The surface of LscR covered by this nanobody was made of several short helical stretches and the loops next to them. It offered a mixture of hydrophobic side chains, polar groups and exposed backbone.

Target sequence: MQTTGSHGMNEILDQLRKEFATPCPSLSAVRERYFSHLSNDRNLLRKINAGRIDLKVSRTGGSRQGHPFVYLHDLAKYLSAIVTNRAA

Starting nanobody: QVQLQESGGGLVQPGGSLRLSCAASGDFFSLIAVGWYRQAPGHQRELVAVKAGSLFILYTESVKGRFTISRDNARKMVYLQMNSLKPEDTAVYYCNARRQIYSGGKITYEDYWGQGTQVTVSS

Predicted structure:
Amino acid sequence: MQTTGSHGMNEILDQLRKEFATPCPSLSAVRERYFSHLSNDRNLLRKINAGRIDLKVSRTGGSRQGHPFVYLHDLAKYLSAIVTNRAA
Amino acid sequence: QVQLQESGGGLVQPGGSLRLSCAASGDFFSLIAVGWYRQAPGHQRELVAVKAGSLFILYTESVKGRFTISRDNARKMVYLQMNSLKPEDTAVYYCNARRQIYSGGKITYEDYWGQGTQVTVSS
């Protein structure tokens, strides 16, 4: 049961911390590394807003006018959900 | 629908190398994750390596620095390069892929498995 962390949320988060200099990289930085097949942030946001990518995006100041960024723990949650859980 | 076919297994000496290949048929670009798992006699199937999205890669600790997973979109192939092989790497290796299904406003996942290829590292 801590087993969502078997490959594990903690391992994924540790790897992300080594890849990014901040716990809250910009949406652009995340897109360039993990969604590079999407040509711009608007395309990524469109998929997120439509529910096709289950990634939580945050905004500076908590408003829609703020710059979009992603907490690493939210990125780790996304990655954990898409890796195959195989211990069955 | 996706079908996976592994190849490249065999018998090698300790310290040797093998490259496993996994040919995918069907909708390769819908695969959000590809991976390799292995099962030794008397053990459960365990993760070896997984590649998700364009850059995320996770390895089980015992193979870090020795194994490399890669994905070739043009050829619809997934590879596992295995170097510095040890007797404890002996297992049937399975290619795995995961497809995301978006339907009814919800995301669900579908897993595909190959039939396996035997890797034996003689002691």
């Amino acid at each position: 049961m801590q087993t969502t962390g078997s490959h594990g949320m903690n391992e994924i988060l540790d790897q992300l911390r080594k890849e990014f200099a901040t716990p809250c990289p910009s949406l652009s930085a995340v897109r360039e590394r993990y969604f590079s097949h999407l040509s711009n942030d608007r395309n990524l946001l469109r998929k997120i807003n439509a529910g096709r990518i289950d990634l939580k995006v945050s905004r500076t100041g908590g408003s829609r006018q703020g710059h979009p960024f992603v907490y690493l723990h939210d990125l780790a949650k996304y990655l954990s959900a898409i890796v195959t859980n195989r211990a069955a | 629908q996706v079908q996976l076919q592994e190849s490249g297994g065999g018998l090698v000496q300790p310290g040797g190398s093998l490259r496993l290949s996994c040919a995918a048929s069907g909708d390769f670009f819908s695969l959000i994750a590809v991976g390799w798992y292995r099962q030794a006699p008397g053990h459960q199937r365990e993760l070896v390596a997984v590649k998700a999205g364009s850059l995320f890669i996770l390895y089980t600790e015992s193979v870090k620095g020795r194994f490399t997973i890669s994905r070739d979109n043009a050829r619809k192939m997934v590879y596992l390069q295995m170097n510095s092989l040890k007797p404890e790497d002996t297992a049937v290796y399975y290619c795995n892929a995961r497809r995301q299904i978006y339907s009814g406003g919800k995301i669900t996942y579908e897993d595909y498995w190959g039939q396996g290829t035997q890797v034996t590292v003689s002691s």

Every structure and binding effect described here was computed, not measured. Residues are numbered sequentially along each chain, not by an antibody convention.

At the start, the binder's CDR2 loop lay against target Ile12, Gln15, Arg33 to Ser36, Leu79 and Val83. CDR3 reached target Ala50 to Asp54 and Ala81 to Thr84, and all three CDRs met target Ile82. Each variant carried substitutions in the binder and was compared with the baseline, the best design up to that point.

## Variant 1: position 56

Phenylalanine 56, in CDR2, was changed to tyrosine. Its ring had rested against target Ile12, Gln15, Tyr34 and Leu79. With this substitution, predicted binding stayed about the same, so the baseline stood. Tyrosine kept those neighbors and added target Val83, suggesting that the ring did the work and the hydroxyl offered little.

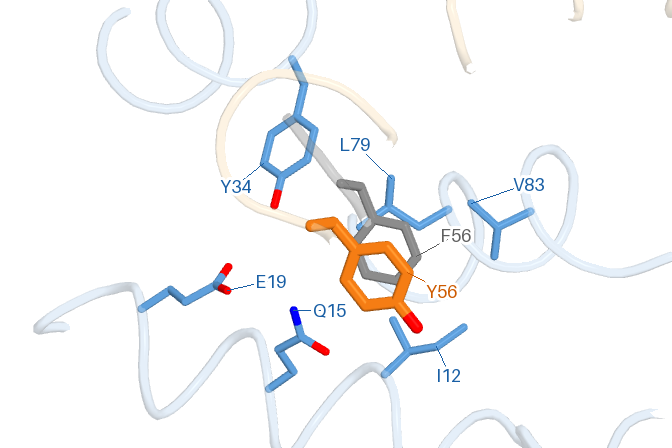
Phenylalanine 56 to tyrosine near target Ile12, Gln15, Tyr34 and Leu79, with the old side chain gray, the new one orange and target residues blue. Each close-up shows one of several predicted models, with close polar atoms joined by dashes; the text goes by what most predictions agree on, which may be fewer bonds.

## Variant 2: positions 54 and 109

Serine 54 became glycine in CDR2, and tyrosine 109 became phenylalanine in CDR3. The serine had hydrogen-bonded to target Ser36, while the tyrosine lay on target Ala81 and Ile82. Predicted binding was stronger, and both substitutions entered the baseline. Gly54 formed a backbone-to-backbone hydrogen bond with target Tyr34, and Phe109 kept the same nonpolar partners. Glycine's flexibility or the more hydrophobic ring could have helped, but their effects were not separated.

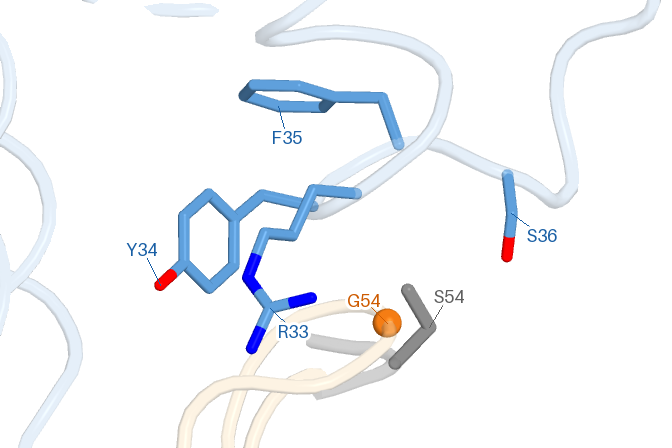
Serine 54 to glycine beside target Arg33 to Ser36.

## Variant 3: position 33

Alanine 33, a CDR1 residue that only grazed target Ile82, became tryptophan. The prediction flagged a large loss of affinity, and alanine stayed. No reliable bound arrangement emerged, possibly because the site had no room for a bulky double ring.

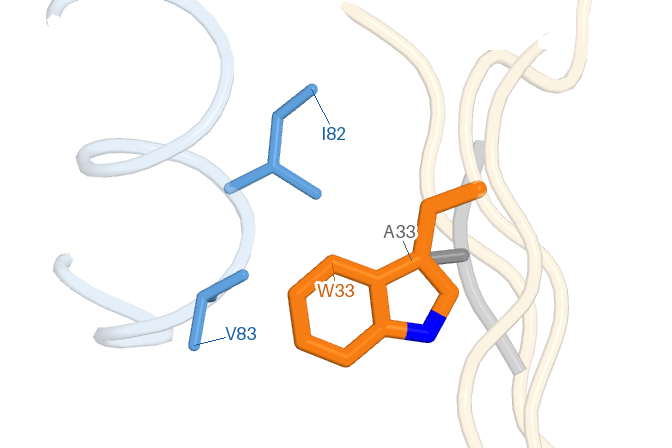
Alanine 33 to tryptophan near target Ile82 and Val83.

## Variant 4: positions 58 and 111

Leucine 58 became isoleucine, and aspartate 111 became glutamate. The CDR2 leucine had brushed target Glu11, Ile12 and Gln15, and the CDR3 aspartate had hydrogen-bonded to target Thr84. Swapping in the pair gave a far weaker predicted binder, which was set aside. The complex could not be modelled with confidence, leaving the cause open. Even conservative substitutions alter geometry: isoleucine branches closer to the backbone, and glutamate holds its charge farther out.

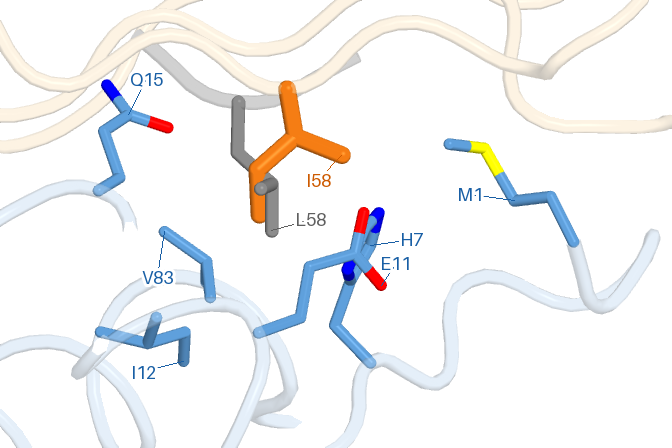
Leucine 58 to isoleucine near target Glu11, Ile12 and Gln15.

## Variant 5: position 55

Leucine 55, in CDR2, became phenylalanine. It had leaned on target Arg33 and shared a backbone hydrogen bond with it. Predicted binding was probably indistinguishable from the baseline, which was retained. The ring still touched Arg33 but the hydrogen bond disappeared, while the binder's framework Tyr37 gained contact with target Asn85. Extra bulk here apparently brought no net benefit.

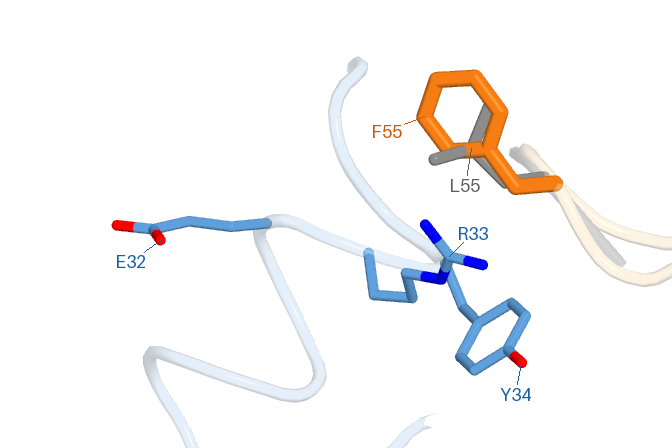
Leucine 55 to phenylalanine beside target Glu32, Arg33 and Tyr34.

## Variant 6: positions 53 and 56

Within CDR2, glycine 53 became leucine and phenylalanine 56 became tryptophan. The glycine had scarcely reached target Tyr34 and Ile82, whereas the phenylalanine sat among target Ile12, Tyr34, Leu79 and Val83. The pair pushed predicted binding upward and was carried forward.

Leu53 met target His37. Trp56 kept the hydrophobic neighbors and added a hydrogen bond to target Gln15, something its ring NH allows and phenylalanine's ring does not. Together these gains may have outweighed the loss of binder Gly54's bond to target Tyr34 and binder Ala52's contact with target Ile82.

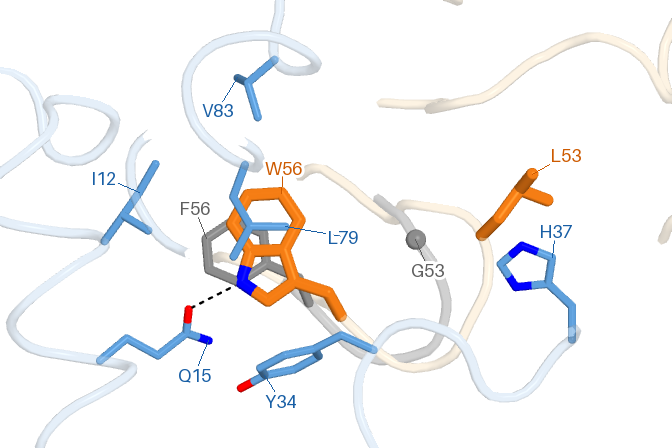
Glycine 53 to leucine and phenylalanine 56 to tryptophan among target Ile12, Gln15, Tyr34, His37, Leu79 and Val83.

## Variant 7: position 109

Phenylalanine 109, which covered target Ala81 and Ile82, became glutamate. When this was applied, predicted binding weakened sharply, so the ring was kept. The model found no convincing complex. A carboxylate is costly to pull out of water, and these nonpolar partners probably offered nothing in return.

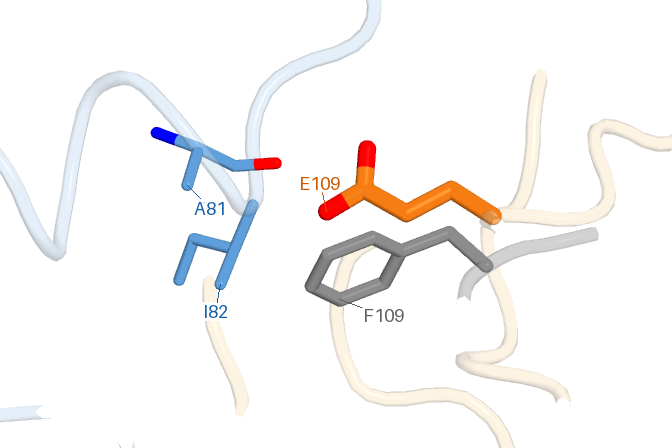
Phenylalanine 109 to glutamate, overlaid on the earlier design's pose, near target Ala81 and Ile82.

## Variant 8: position 102

Tyrosine 102, in CDR3, became histidine. It had lain along target Gly51 and Arg52 and hydrogen-bonded to the backbone of target Ala50. Binding afterward was predicted to be about the same, and tyrosine remained. Histidine preserved these interactions and added a bond to the Gly51 backbone. Either polar ring seemed to suit this loop, and an extra hydrogen bond did not guarantee a gain.

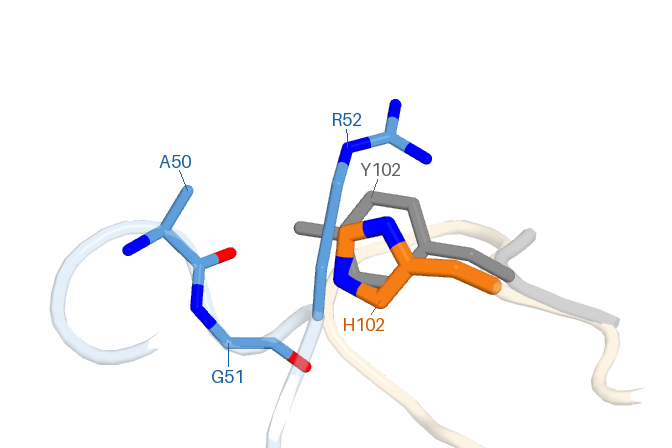
Tyrosine 102 to histidine against target Ala50, Gly51 and Arg52.

## Variant 9: positions 59 and 109

Tyrosine 59 became leucine, and phenylalanine 109 became isoleucine. The CDR2 tyrosine had no persistent target partner, while the phenylalanine rested on target Ala81 and Ile82. The pair was flagged for a large predicted drop in affinity and was not kept. Neither new residue held a consistent contact, and binder Ile107 lost target Ile53. Isoleucine may have lacked the ring's reach, though Leu59 could also have disturbed the nanobody itself.

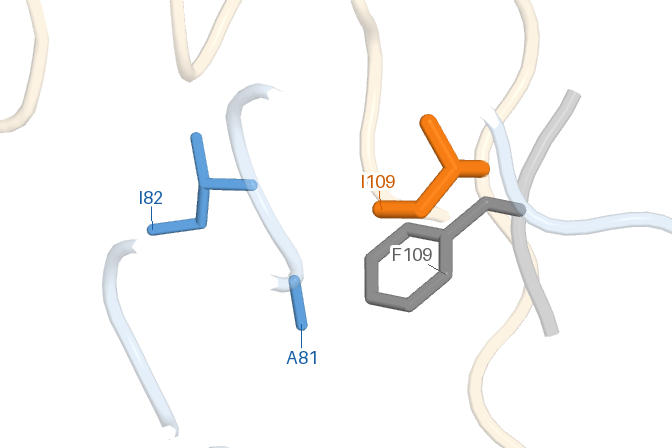
Phenylalanine 109 to isoleucine near target Ala81 and Ile82.

## Variant 10: position 55

Leucine 55, with its side-chain contact and backbone bond to target Arg33, became isoleucine. The swap left a design expected to bind much like the baseline, which stood. Like phenylalanine, isoleucine touched Arg33 without the hydrogen bond, and binder Leu53 picked up target Tyr78 and Ile82. The exact side-chain shape at 55 seemed to matter little.

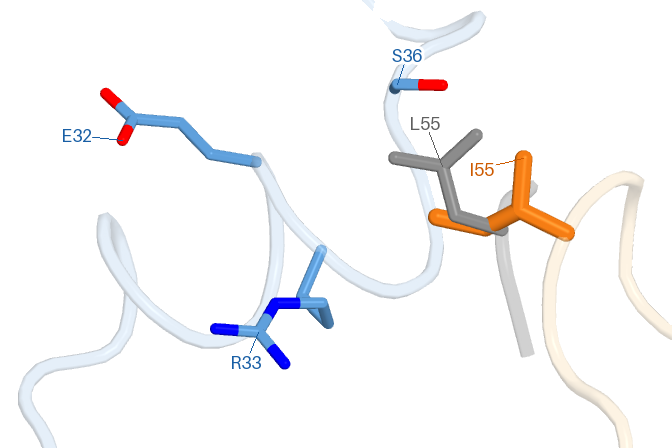
Leucine 55 to isoleucine near target Glu32, Arg33 and Ser36.

## Variant 11: positions 53 and 98

Leucine 53 became proline, and arginine 98 became phenylalanine. The leucine had touched target His37. The CDR3 arginine had lain against target Ile82 and Thr84, hydrogen-bonding to Thr84 and the Ala81 backbone. Predicted binding was far looser, and the pair was dropped. With no dependable model of the complex, either substitution could have been responsible: proline restricts a loop's backbone, and phenylalanine cannot supply arginine's hydrogen bonds.

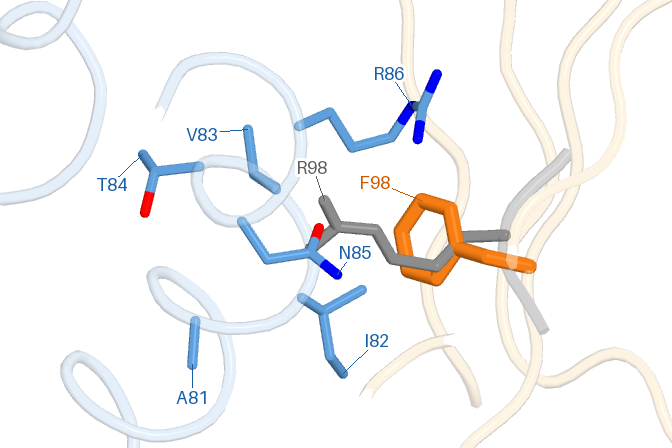
Arginine 98 to phenylalanine beside target Ala81 to Arg86.

## Variant 12: positions 96 and 111

In CDR3, asparagine 96 became serine and aspartate 111 became tryptophan. Both had pressed against target Thr84 and hydrogen-bonded to it. The substitutions drove predicted binding steeply downward and were discarded. Ser96 lost regular contact, and Trp111 touched target Thr84 and Asn85 without a hydrogen bond. The binder's framework Tyr37 and Trp113 also let go of Thr84, suggesting that the pair disrupted a whole cluster around this threonine.

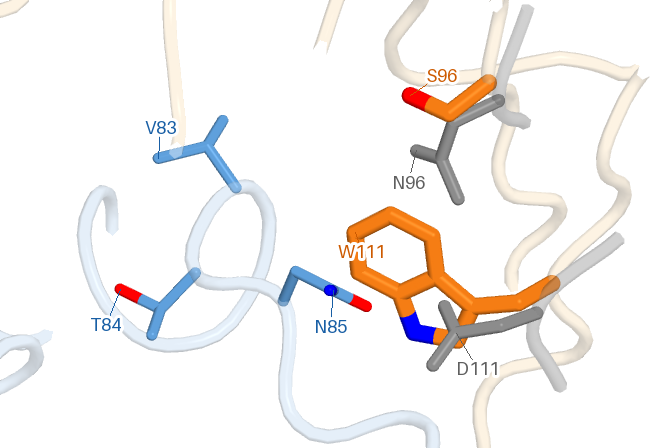
Asparagine 96 to serine and aspartate 111 to tryptophan near target Val83, Thr84 and Asn85.

## Variant 13: position 111

Aspartate 111, a hydrogen-bond partner of target Thr84, became tyrosine. Applied alone, this was predicted to weaken binding greatly, so aspartate stayed. Tyr111 lay on target Asn85 instead, while binder Tyr37 and Asn96 lost their hydrogen bonds to Thr84. A large ring here was apparently enough to unsettle its neighbors.

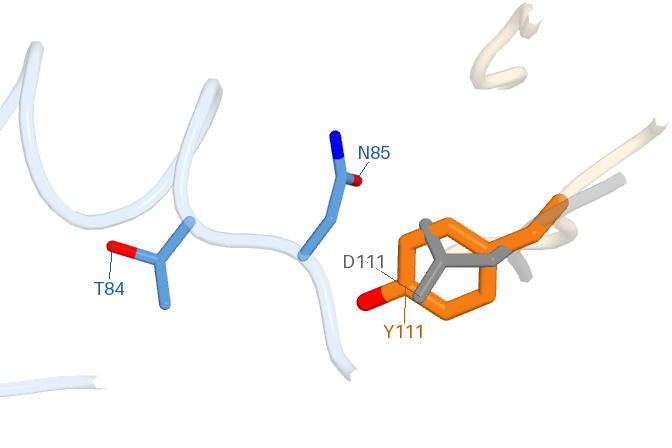
Aspartate 111 to tyrosine near target Thr84 and Asn85.

## Variant 14: position 33

Alanine 33, in marginal contact with target Ile82, became arginine. Computed binding was much weaker, and the baseline stood. Arginine reached the backbones of target Ile82 and Val83 with hydrogen bonds, but the nanobody shifted, separating its Tyr37 from target Thr84. As with tryptophan, the likely problem was size, which the new bonds did not offset.

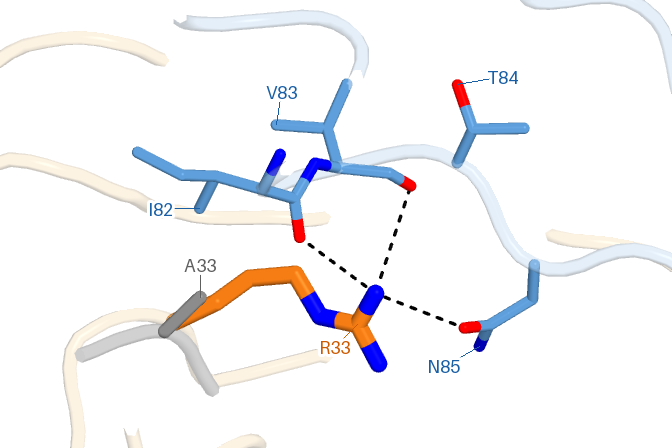
Alanine 33 to arginine beside target Ile82 to Asn85.

## Variant 15: position 57

Isoleucine 57, in CDR2, became leucine. Its backbone had hydrogen-bonded to target Gln15. The prediction flagged a gain in affinity, and leucine joined the baseline. The backbone bond persisted, binder Leu53 and Trp56 gained target Ile82, and binder Leu55 left target Arg33. Since the new side chain showed no contact of its own, the benefit may have come indirectly, through how the loop settled.

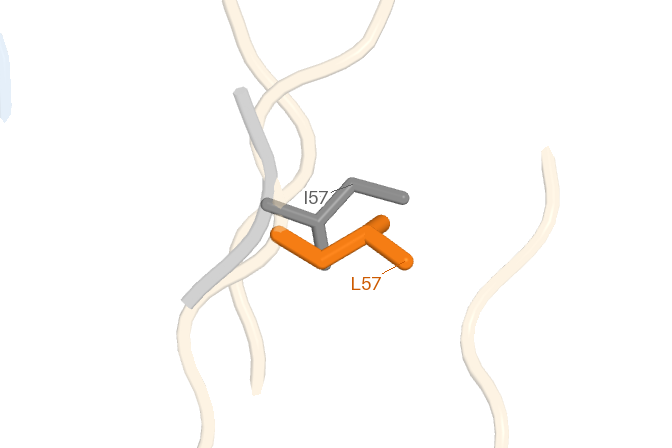
Isoleucine 57 to leucine, with no target residue close enough to be drawn.

## Variant 16: position 111

Aspartate 111, which both hydrogen-bonded to target Thr84 and fitted against it, became serine. This swap produced a weaker predicted binder and was not adopted. Serine kept a hydrogen bond but lost the close fit, and binder Trp56 lost target Ile82. The penalty was milder than with tyrosine, consistent with a site that wanted a compact polar group with aspartate's reach or charge.

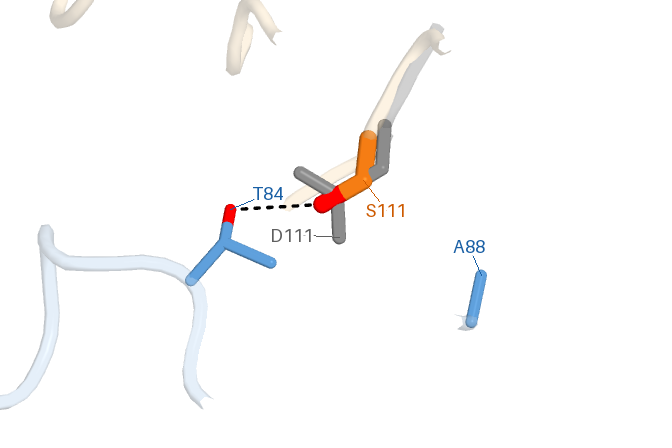
Aspartate 111 to serine near target Thr84 and Ala88.

## Variant 17: position 55

Leucine 55, by now only skimming target Arg33 and Ser36, became glycine. Predicted binding was tighter, making this the new baseline. Gly55 itself made little contact, but neighboring Gly54 formed backbone hydrogen bonds with target Ser36, and binder Leu53 met target His37. Binder Leu53 and Trp56 both gave up target Ile82. Glycine may have let the loop turn in a way that leucine, isoleucine and phenylalanine did not favor.

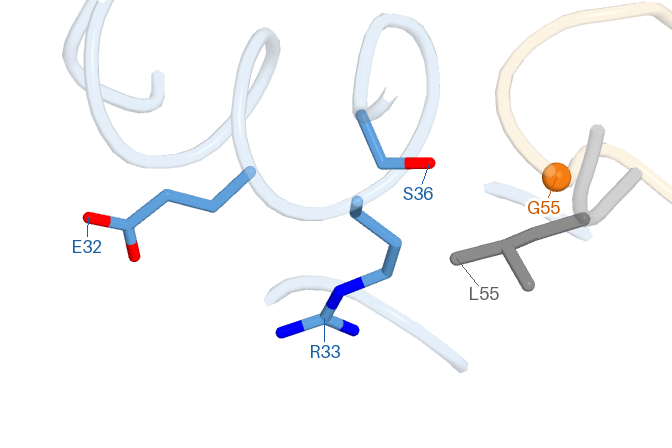
Leucine 55 to glycine near target Glu32, Arg33 and Ser36.

## Variant 18: position 58

Leucine 58, lightly touching target Glu11 and Gln15, became phenylalanine. This moved predicted binding essentially nowhere, and leucine was retained. The ring settled on target Glu11 and Ile12, while binder Arg98 lost its packing against target Val83 and binder Trp113 lost target Ala88. The gains and losses may have cancelled.

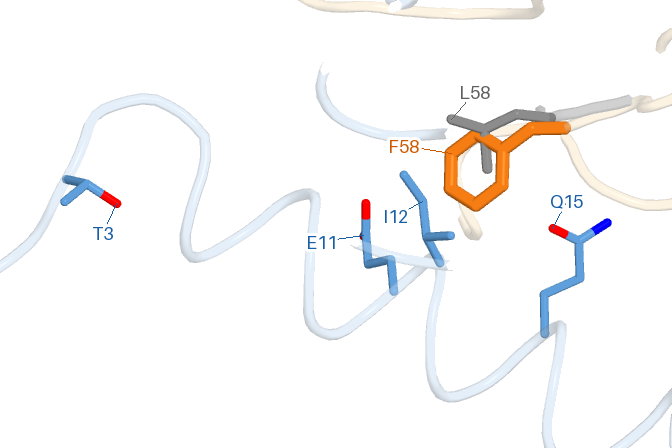
Leucine 58 to phenylalanine near target Glu11, Ile12 and Gln15.

## Variant 19: positions 50 and 57

In CDR2, valine 50 became tryptophan and leucine 57 became glutamine. The valine had rested on target Val83, and the leucine's backbone had bonded to target Gln15. With both applied, predicted binding fell markedly, and the baseline stood. Trp50 contacted target Ile82, Val83 and Thr84, but binder Gln57 and Trp56 lost the hydrogen bonds to Gln15, and binder Arg98 no longer nestled against Ile82 and Val83. Crowding by tryptophan or a loop change from glutamine could each have contributed.

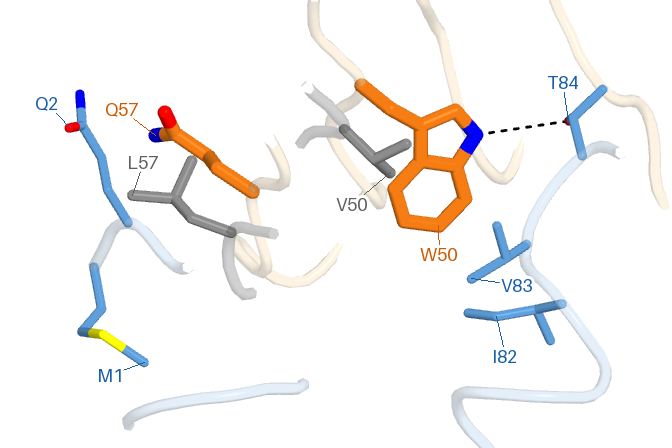
Valine 50 to tryptophan and leucine 57 to glutamine, with target Ile82, Val83 and Thr84 among the residues drawn.

## What this target wants from a binder

The best design was variant 17, with a confidently modelled interface and far stronger predicted binding than the start. It carried glycine 53 to leucine, serine 54 to glycine, leucine 55 to glycine, phenylalanine 56 to tryptophan, isoleucine 57 to leucine and tyrosine 109 to phenylalanine.

Final nanobody: QVQLQESGGGLVQPGGSLRLSCAASGDFFSLIAVGWYRQAPGHQRELVAVKALGGWLLYTESVKGRFTISRDNARKMVYLQMNSLKPEDTAVYYCNARRQIYSGGKITFEDYWGQGTQVTVSS

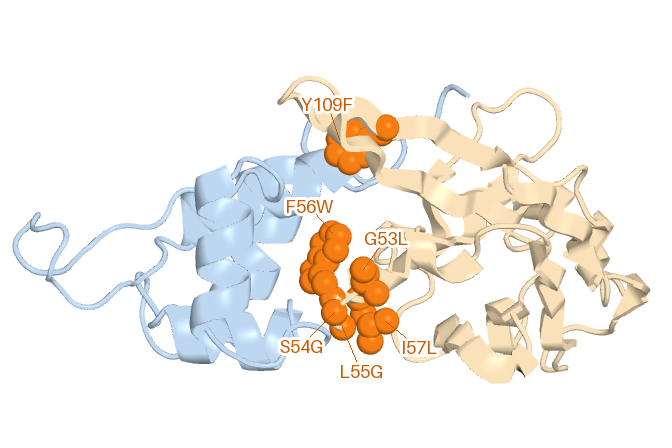
The final complex, with the target pale blue, the binder pale orange and side chains that differ from the start shown as orange spheres.

In CDR2, the predictions favored an aromatic residue at binder position 56 against target Ile12, Tyr34, Leu79 and Val83, with tryptophan also bonding to target Gln15. They favored glycine at 55 and leucine at 57, in a loop where Leu53 met target His37 and the Gly54 backbone paired with target Ser36. The substitutions at 53, 54, 56 and 109 arrived in pairs, so their individual worth remained uncertain.

In CDR3, the favored design placed a nonpolar ring at 109 over target Ala81 and Ile82, and used Arg98 to bond to the nearby target backbone. Compact, polar Asp111 and Asn96 held target Thr84, supported by the binder's framework Tyr37 and Trp113. Position 102 accepted either tyrosine or histidine against target Ala50 to Arg52.

The predictions argued against large side chains at binder position 33, a negative charge at 109, and either enlarging or shortening Asp111. New contacts tended to bring no predicted advantage when they came at the expense of the network around target Thr84.